Side-chain replacements in a minibinder against 6-phosphogluconolactonase

The target is 6-phosphogluconolactonase from Alphaproteobacteria.

Target sequence: MLETYSSADALGEACAHAVAACLSEALKTRGRAGLVATGGRSPGPVYDRLAKARLDWARVVVTLSDERCVEASSPDSNARQVRERLLVGEAAKAHLLPLWPRPDPAAIRALLPFDAVLLGMGEDGHVASLIPGDPGLAHALSTKEHLVDVPEGLGKPPTARVSLTMSALTQARSVFLLIAGDAKREVIRRAQAGEDLPVGRLLAGSAAPVRIFWSPTH

Starting minibinder sequence: MREPEEKRRLAEEALRIFRSQPPGRAVPEAIERVREHPLVRGMSSNEIFIYLFVRAVELEEERAARRRR

The predicted pose of the binder on its target:
């Protein structure tokens, strides 16, 4: 289950190769592909390499695991990070489906099952913006809806957010969880031992096995 | 003008794009062909593509359901 890499660069290369293979298969068999991208420190090395993959990017939709409810130009915008790091060169031909402002739910539904989902994880075991301490978390983990609003004050930055729900995140052909450091590895151990964390619900509920990519540092 | 027929026409165009051989030119050209259509007028290229994506998926699902009958 846990795939160990000596560095963030090695992790990035392996994960980018695996994601590119998922997208390539989708393009070959279905003529289109859906990718869920995420923010944070972990996916940068993956994006750098994935952007160079030889794919028919013009048929790819990229959406987000979650988004801060801020202007697209903000340094806190996940869409901005994805545009600047992933959607470059040939990959700029891909079509970003933002989560802020909220999209038509039909657009999310049409991407299901996602062909690849990239996620990070917090030390509290959160994925996307499914955050322990959110009064709405139980709903976000159990609803059949695909999007939820997250109130300000819960994350870093403490902006309001829109997040994919657990229902949406578990409907994927491949899920890639990117983590670094001993603390994050311990959170995975706790979830696998039965502690009720959002990442544990992801691991248990996903239609396909979640691949966990780990490196000692970012 | 009948909206369901117009939606179906756009869905059929979207399926042609997705089933065509892959050079990227087909997608930008398809977006430009439909840009002035009332159902997508005023949308950005990304929005138009996503609209077409949704319509293609819906048509594929409709056709699959019909085959089971």
């Amino acid at each position: 289950m846990l795939e160990t890499y000596s560095s963030a660069d090695a992790l990035g290369e392996a994960c980018a190769h695996a994601v590119a293979a998922c997208l390539s298969e989708a393009l070959k068999t279905r003529g289109r592909a859906g990718l869920v991208a995420t923010g944070g420190r972990s996916p940068g090395p993956v994006y750098d390499r994935l952007a160079k993959a030889r794919l028919d990017w013009a048929r790819v939709v990229v959406t987000l695991s979650d988004e801060r409810c801020v202007e697209a130009s903000s340094p806190d915008s996940n869409a901005r990070q994805v545009r600047e790091r992933l959607l470059v060169g040939e990959a700029a031909k891909a079509h970003l489906l933002p989560l802020w402002p909220r999209p038509d739910p039909a657009a999310i539904r049409a991407l299901l099952p996602f062909d690849a989902v990239l996620l990070g994880m917090g030390e509290d075991g959160h994925v996307a913006s499914l955050i322990p301490g959110d009064p709405g978390l139980a709903h976000a983990l159990s609803t059949k809806e695909h999007l939820v609003d997250v109130p300000e004050g819960l994350g870093k930055p403490p902006t309001a957010r829109v997040s994919l729900t657990m229902s949406a995140l578990t409907q994927a052909r491949s899920v890639f969880l990117l983590i670094a450091g001993d603390a994050k590895r311990e959170v995975i151990r706790r979830a696998q031992a039965g502690e009720d964390l959002p990442v544990g619900r992801l691991l248990a509920g996903s239609a396909a096995p979640v691949r966990i990519f780990w490196s000692p540092t970012h | 003008m009948r909206e369901p027929e117009e939606k179906r026409r756009l869905a059929e165009e979207a399926l042609r794009i997705f089933r065509s051989q892959p050079p990227g030119r087909a997608v930008p050209e398809a977006i430009e062909r439909v840009r002035e259509h009332p159902l997508v007028r005023g949308m950005s290229s990304n929005e138009i593509f996503i609209y077409l994506f949704v319509r293609a998926v819906e048509l594929e699902e409709e056709r699959a359901a019909r085959r089971r009958r």

Every structure described here, and every gain, loss or lack of change in binding, is a computed estimate and not a measurement.

Round 1. What does E60R do to the starting design? E60, in the binder's third helix, forms a salt bridge with R32 in a loop of the target.

Result: Computed binding goes down sharply, and the model cannot place the variant reliably on the target. Reversing the charge removes the salt bridge and would set two arginines side by side, which probably explains the loss. The starting design remains the parent, the best design so far and the base for the next replacement.

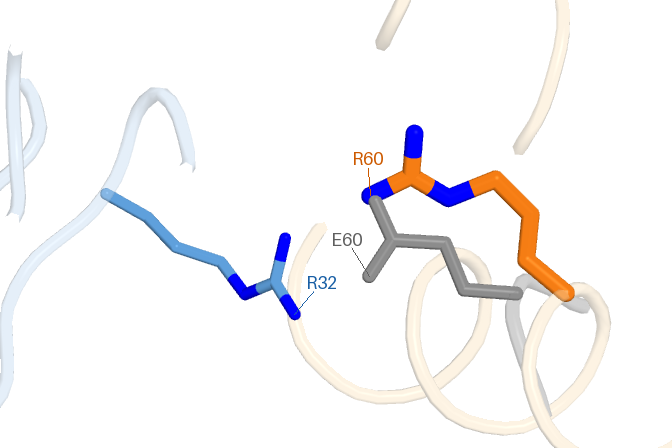
E60R laid onto the parent's pose near target R32, with the old side chain in gray, the new one in orange and target residues in blue. Throughout, dashed lines are the polar contacts of just the one model drawn; only those that persist from model to model count as bonds in the text.

Round 2. How does I50W fare? The binder's I50, also in the third helix, rests against V61 and L97, hydrophobic residues on the target's strands.

Result: The variant is a far poorer predicted binder, with no dependable binding position. Tryptophan is hydrophobic too, but its broad, rigid rings may not fit a space that suits isoleucine.

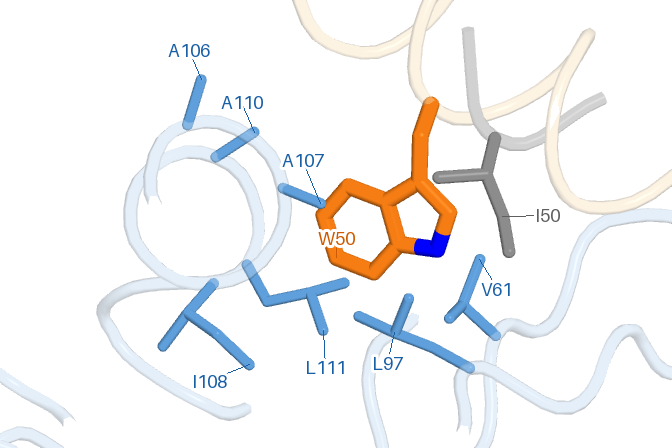
I50W laid onto the parent's pose, with target residues including V61, L97, A107 and A110.

Round 3. What follows from F49L? The ring of F49, in the binder's third helix, lies against target R59, V61 and H95.

Result: It ranks far lower, and how it would sit on the target is uncertain. A flat aromatic ring can pair well with arginine and histidine side chains. Leucine keeps the hydrophobic character but is smaller and branched, so it likely matches this surface less well.

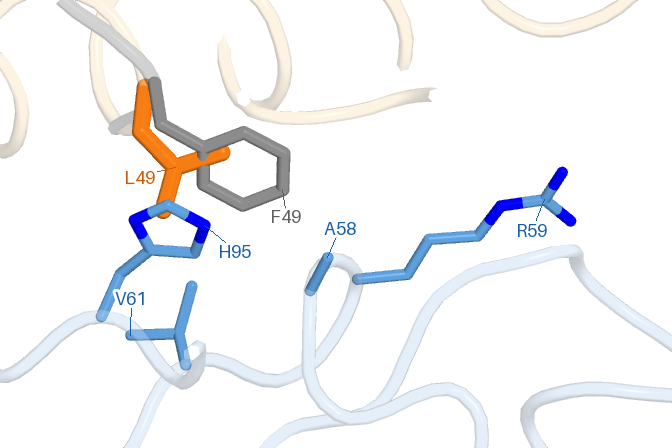
F49L laid onto the parent's pose beside target A58, R59, V61 and H95.

Round 4. What is the effect of F18Q? In the binder's first helix, F18 leans on target R32, while its backbone makes a hydrogen bond to target R59.

Result: By the model, this variant is much less likely to bind, and no trustworthy complex emerges. Glutamine could in principle keep the backbone bond, so the more plausible cost is the loss of the ring, which covers part of R32 and may also support the binder's own fold.

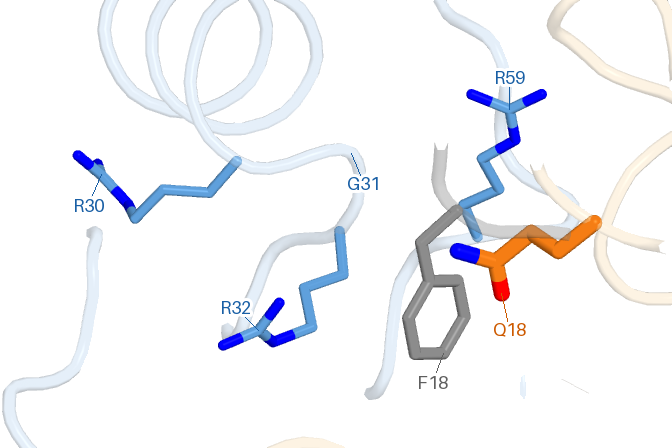
F18Q laid onto the parent's pose near target R30, G31, R32 and R59.

Round 5. What happens with E58D? E58 sits in the binder's third helix and has no lasting contact with the target.

Result: Computed binding drops steeply, and the variant finds no convincing placement. The contacts do not explain this. One possibility is that aspartate, which favors helices less than glutamate does, unsettles the helix that carries much of the interface.

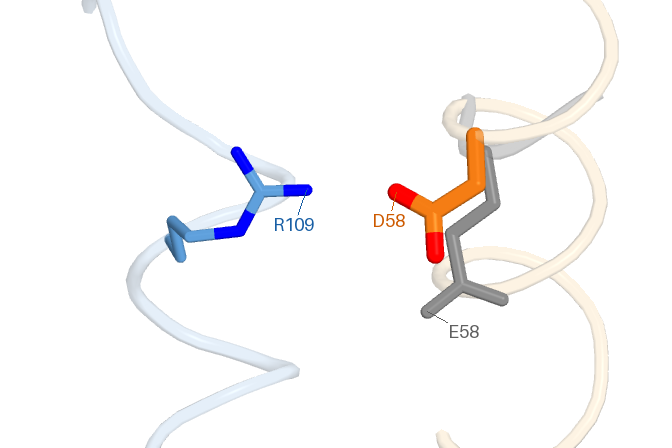
E58D laid onto the parent's pose, with target R109.

Round 6. How does E60Q compare with the parent? It replaces the binder glutamate that pairs with target R32 by an amide of nearly the same size.

Result: The design ranks far below the parent and lacks a reliable docking position. Glutamine can make hydrogen bonds but cannot form a salt bridge. Taken with E60R, this suggests that the negative charge itself matters at binder position 60.

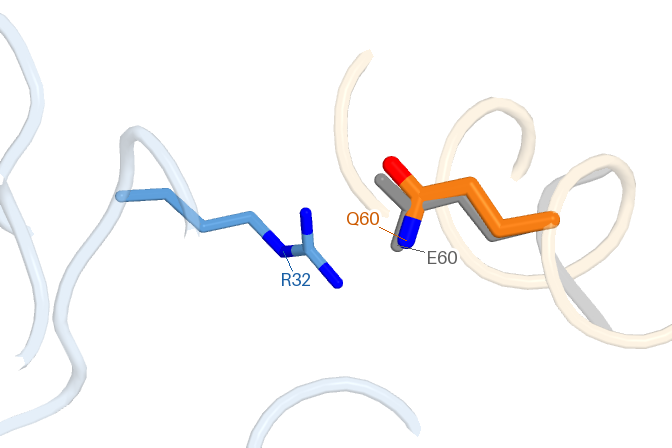
E60Q laid onto the parent's pose beside target R32.

Round 7. What does F49Y bring? It adds a hydroxyl to the binder ring that meets target R59, V61 and H95.

Result: This is a much poorer predicted binder, and its position on the target is in doubt. The hydroxyl may crowd the site or be buried without a partner. Since leucine also does badly, the site appears to select for the particular shape of phenylalanine.

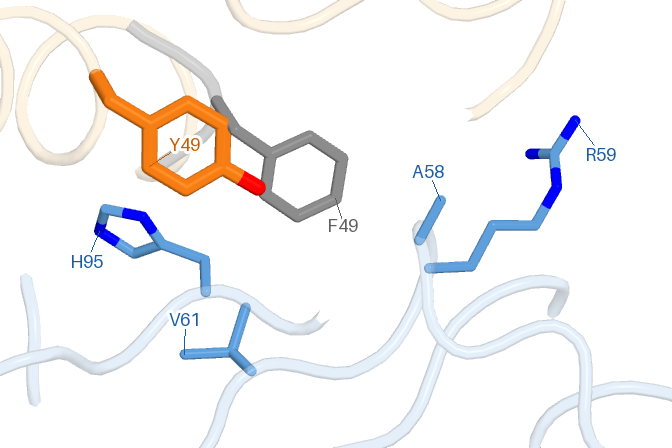
F49Y with target A58, R59, V61 and H95.

Round 8. What comes of E61D? E61, in the binder's third helix, makes a salt bridge to R109 on a target helix.

Result: Computed binding goes down by a wide margin. D61 holds no steady contact with the target, and elsewhere the binder's F18 loses its contact with target R32. Aspartate keeps the charge but is one carbon shorter, so it probably cannot reach R109, and the distant loss hints that the interface loosens more widely.

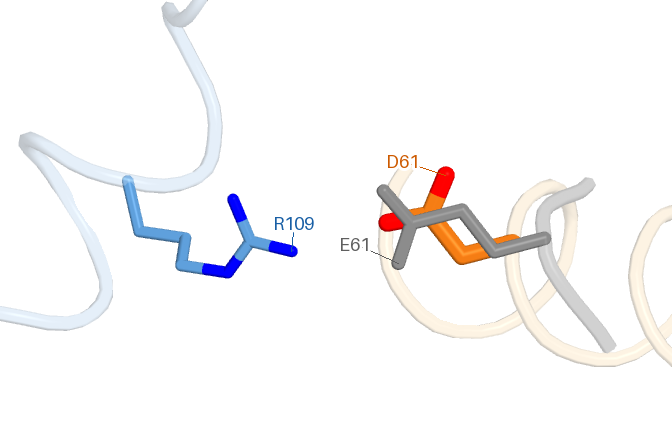
E61D and target R109.

Round 9. How does N46D affect the design? The binder's N46, early in the third helix, lies against H95 on a target strand and forms a hydrogen bond with it.

Result: The variant ranks higher, and N46D is carried forward in the new parent. D46 keeps both interactions with H95 and adds a hydrogen bond to the backbone of target L96. Aspartate is about the size of asparagine, but both of its side-chain oxygens accept hydrogen bonds, which likely lets it engage the histidine and a backbone NH together.

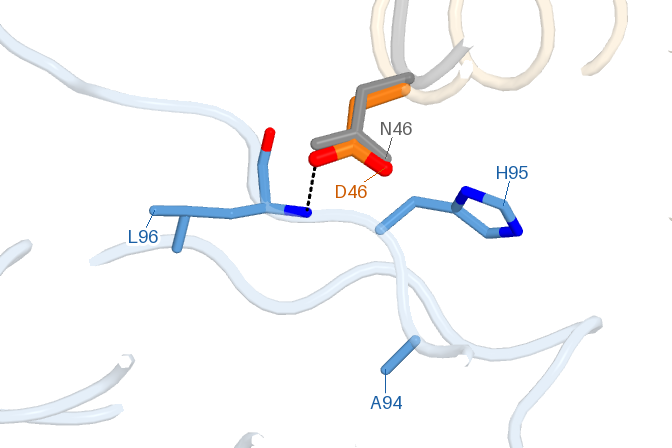
N46D with target A94, H95 and L96.

Round 10. What does F53V do to the N46D parent? F53, midway along the binder's third helix, is nestled among target R32, V61, A110 and L111.

Result: The model finds it far less likely to bind. The binder adopts a different pose, in which V53 only grazes target V61, A110 and L111 and no longer meets R32. Valine seems too small to span this site, leaving the helix without an anchor.

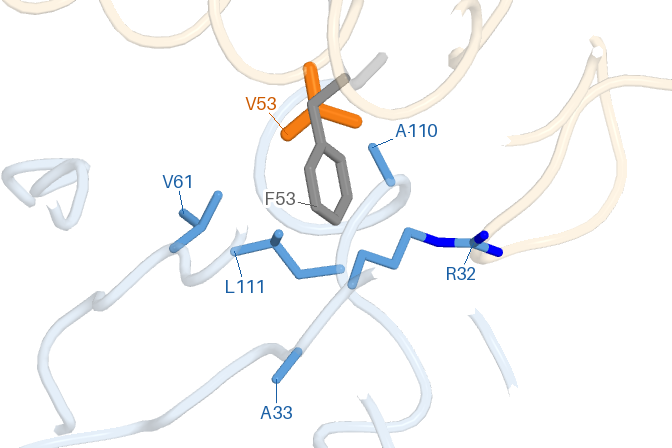
F53V with target R32, A33, V61, A110 and L111.

Round 11. What is the outcome of I50V? It trims one carbon from the binder side chain that touches target V61 and L97.

Result: Computed binding falls a long way, and the model settles on no reliable arrangement. Even this small trim may leave a gap in the hydrophobic contact. With both a larger and a smaller residue faring poorly, position 50 appears to need a close fit.

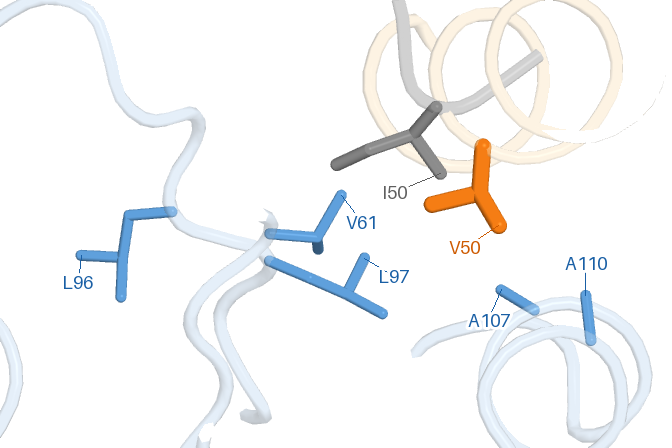
I50V with target V61, L96, L97, A107 and A110.

Round 12. How does I31P turn out? I31 lies in the binder's second helix and only brushes target H95.

Result: It ranks much lower, with no credible placement on the target. Such a light contact hardly accounts for the loss. Proline lacks the backbone NH that a helix uses for hydrogen bonding, so damage to the binder's fold is the likelier cause.

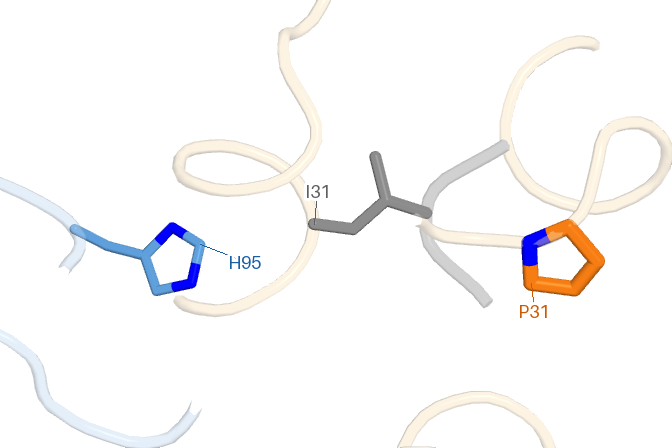
I31P laid onto the parent's pose near target H95.

Round 13. What does A26V do? A26, in the binder's second helix, makes only glancing contact with target R59.

Result: Computed binding is essentially unchanged, and the parent keeps its alanine. V26 touches R59 just as lightly. There seems to be room for a slightly larger nonpolar group, but little to gain from it.

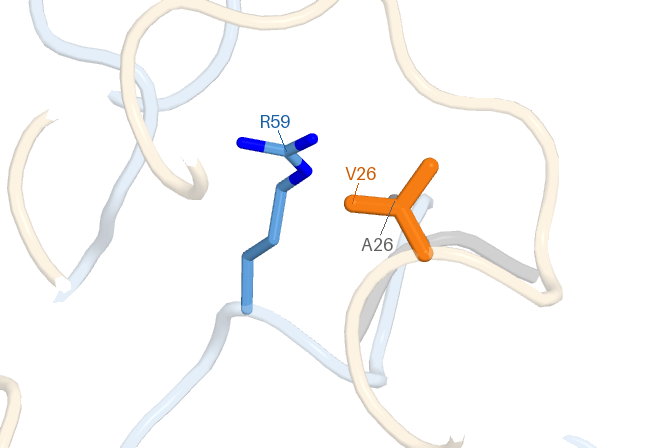
A26V and target R59.

Round 14. What about A26Q? It puts a longer, polar side chain in place of the same binder alanine, on the fringe of target R59.

Result: The variant is a far poorer predicted binder, and its pose cannot be trusted. The slight original contact offers no clear explanation. Given that valine is tolerated, glutamine's extra length or polarity may disturb the fit beside the target loop that holds R59.

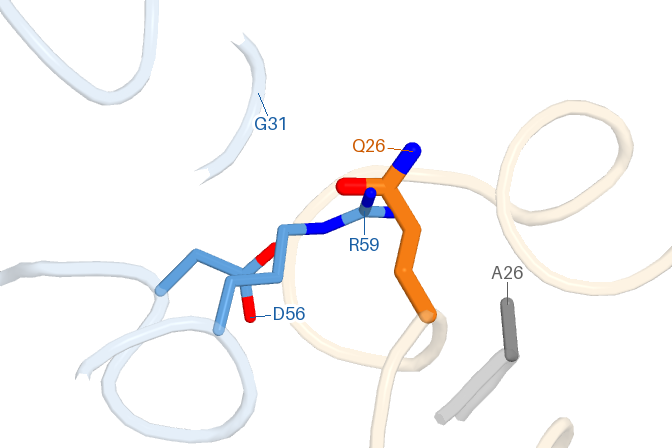
A26Q laid onto the parent's pose near target G31, D56 and R59.

Round 15. What is the effect of F53W? It enlarges the binder ring that sits among target R32, V61, A110 and L111.

Result: Computed binding goes up, and F53W is kept. W53 retains all those contacts, extends to target A33 and makes a hydrogen bond to the backbone of target A110. The larger ring probably fills the site more fully, with its NH donating to the backbone carbonyl. Valine, phenylalanine and tryptophan thus rank in order of increasing size here.

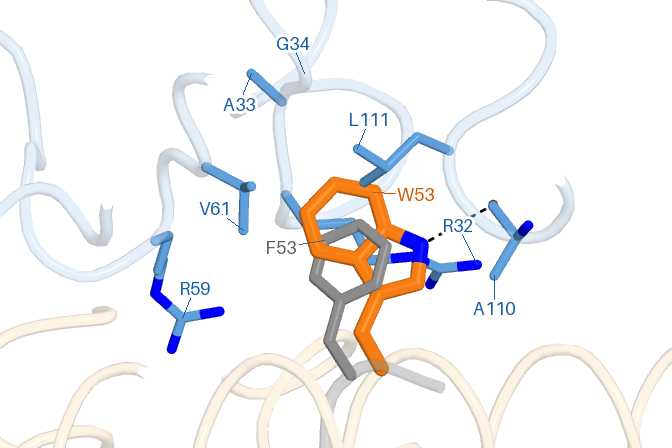
F53W with target residues including R32, A33, V61, A110 and L111.

The best design overall is N46D/F53W. It ranks far higher than the starting design, and its interface is modelled with confidence.

Final sequence: MREPEEKRRLAEEALRIFRSQPPGRAVPEAIERVREHPLVRGMSSDEIFIYLWVRAVELEEERAARRRR

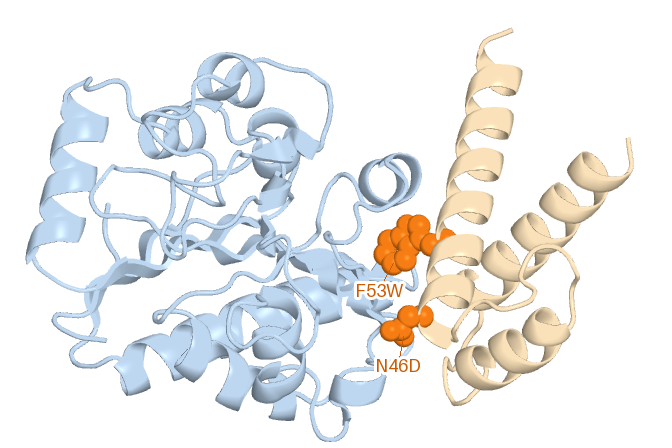
The whole final complex, with the target in pale blue, the binder in pale orange and the side chains of D46 and W53 as orange spheres.

The predictions favor a binder whose third helix lays closely fitted hydrophobic side chains around target V61, with acidic residues at either end of that patch. The preferred core is phenylalanine at binder position 49 against target R59, V61 and H95, isoleucine at 50 against target V61 and L97, and tryptophan at 53, reaching from target R32 and A33 to A110 and L111. Binder V54 and V57 extend this surface over the target helix around A110, though neither was varied.

Among the polar contacts, the model prefers aspartate at binder position 46 for target H95 and the L96 backbone, a negative charge at 60 for target R32, and the full reach of glutamate at 61 for target R109. Outside the third helix, it favors keeping binder F18 against target R32. Binder I17, S20, P23 and V27, all untested, meet the target loop around R59.

The computed results argue against resizing binder positions 49 and 50, shrinking 53, making 18 polar, removing the charge at 60 or shortening 61. Positions with little or no target contact also call for care: the predictions favor a small nonpolar residue at 26, no proline at 31, and glutamate over aspartate at 58.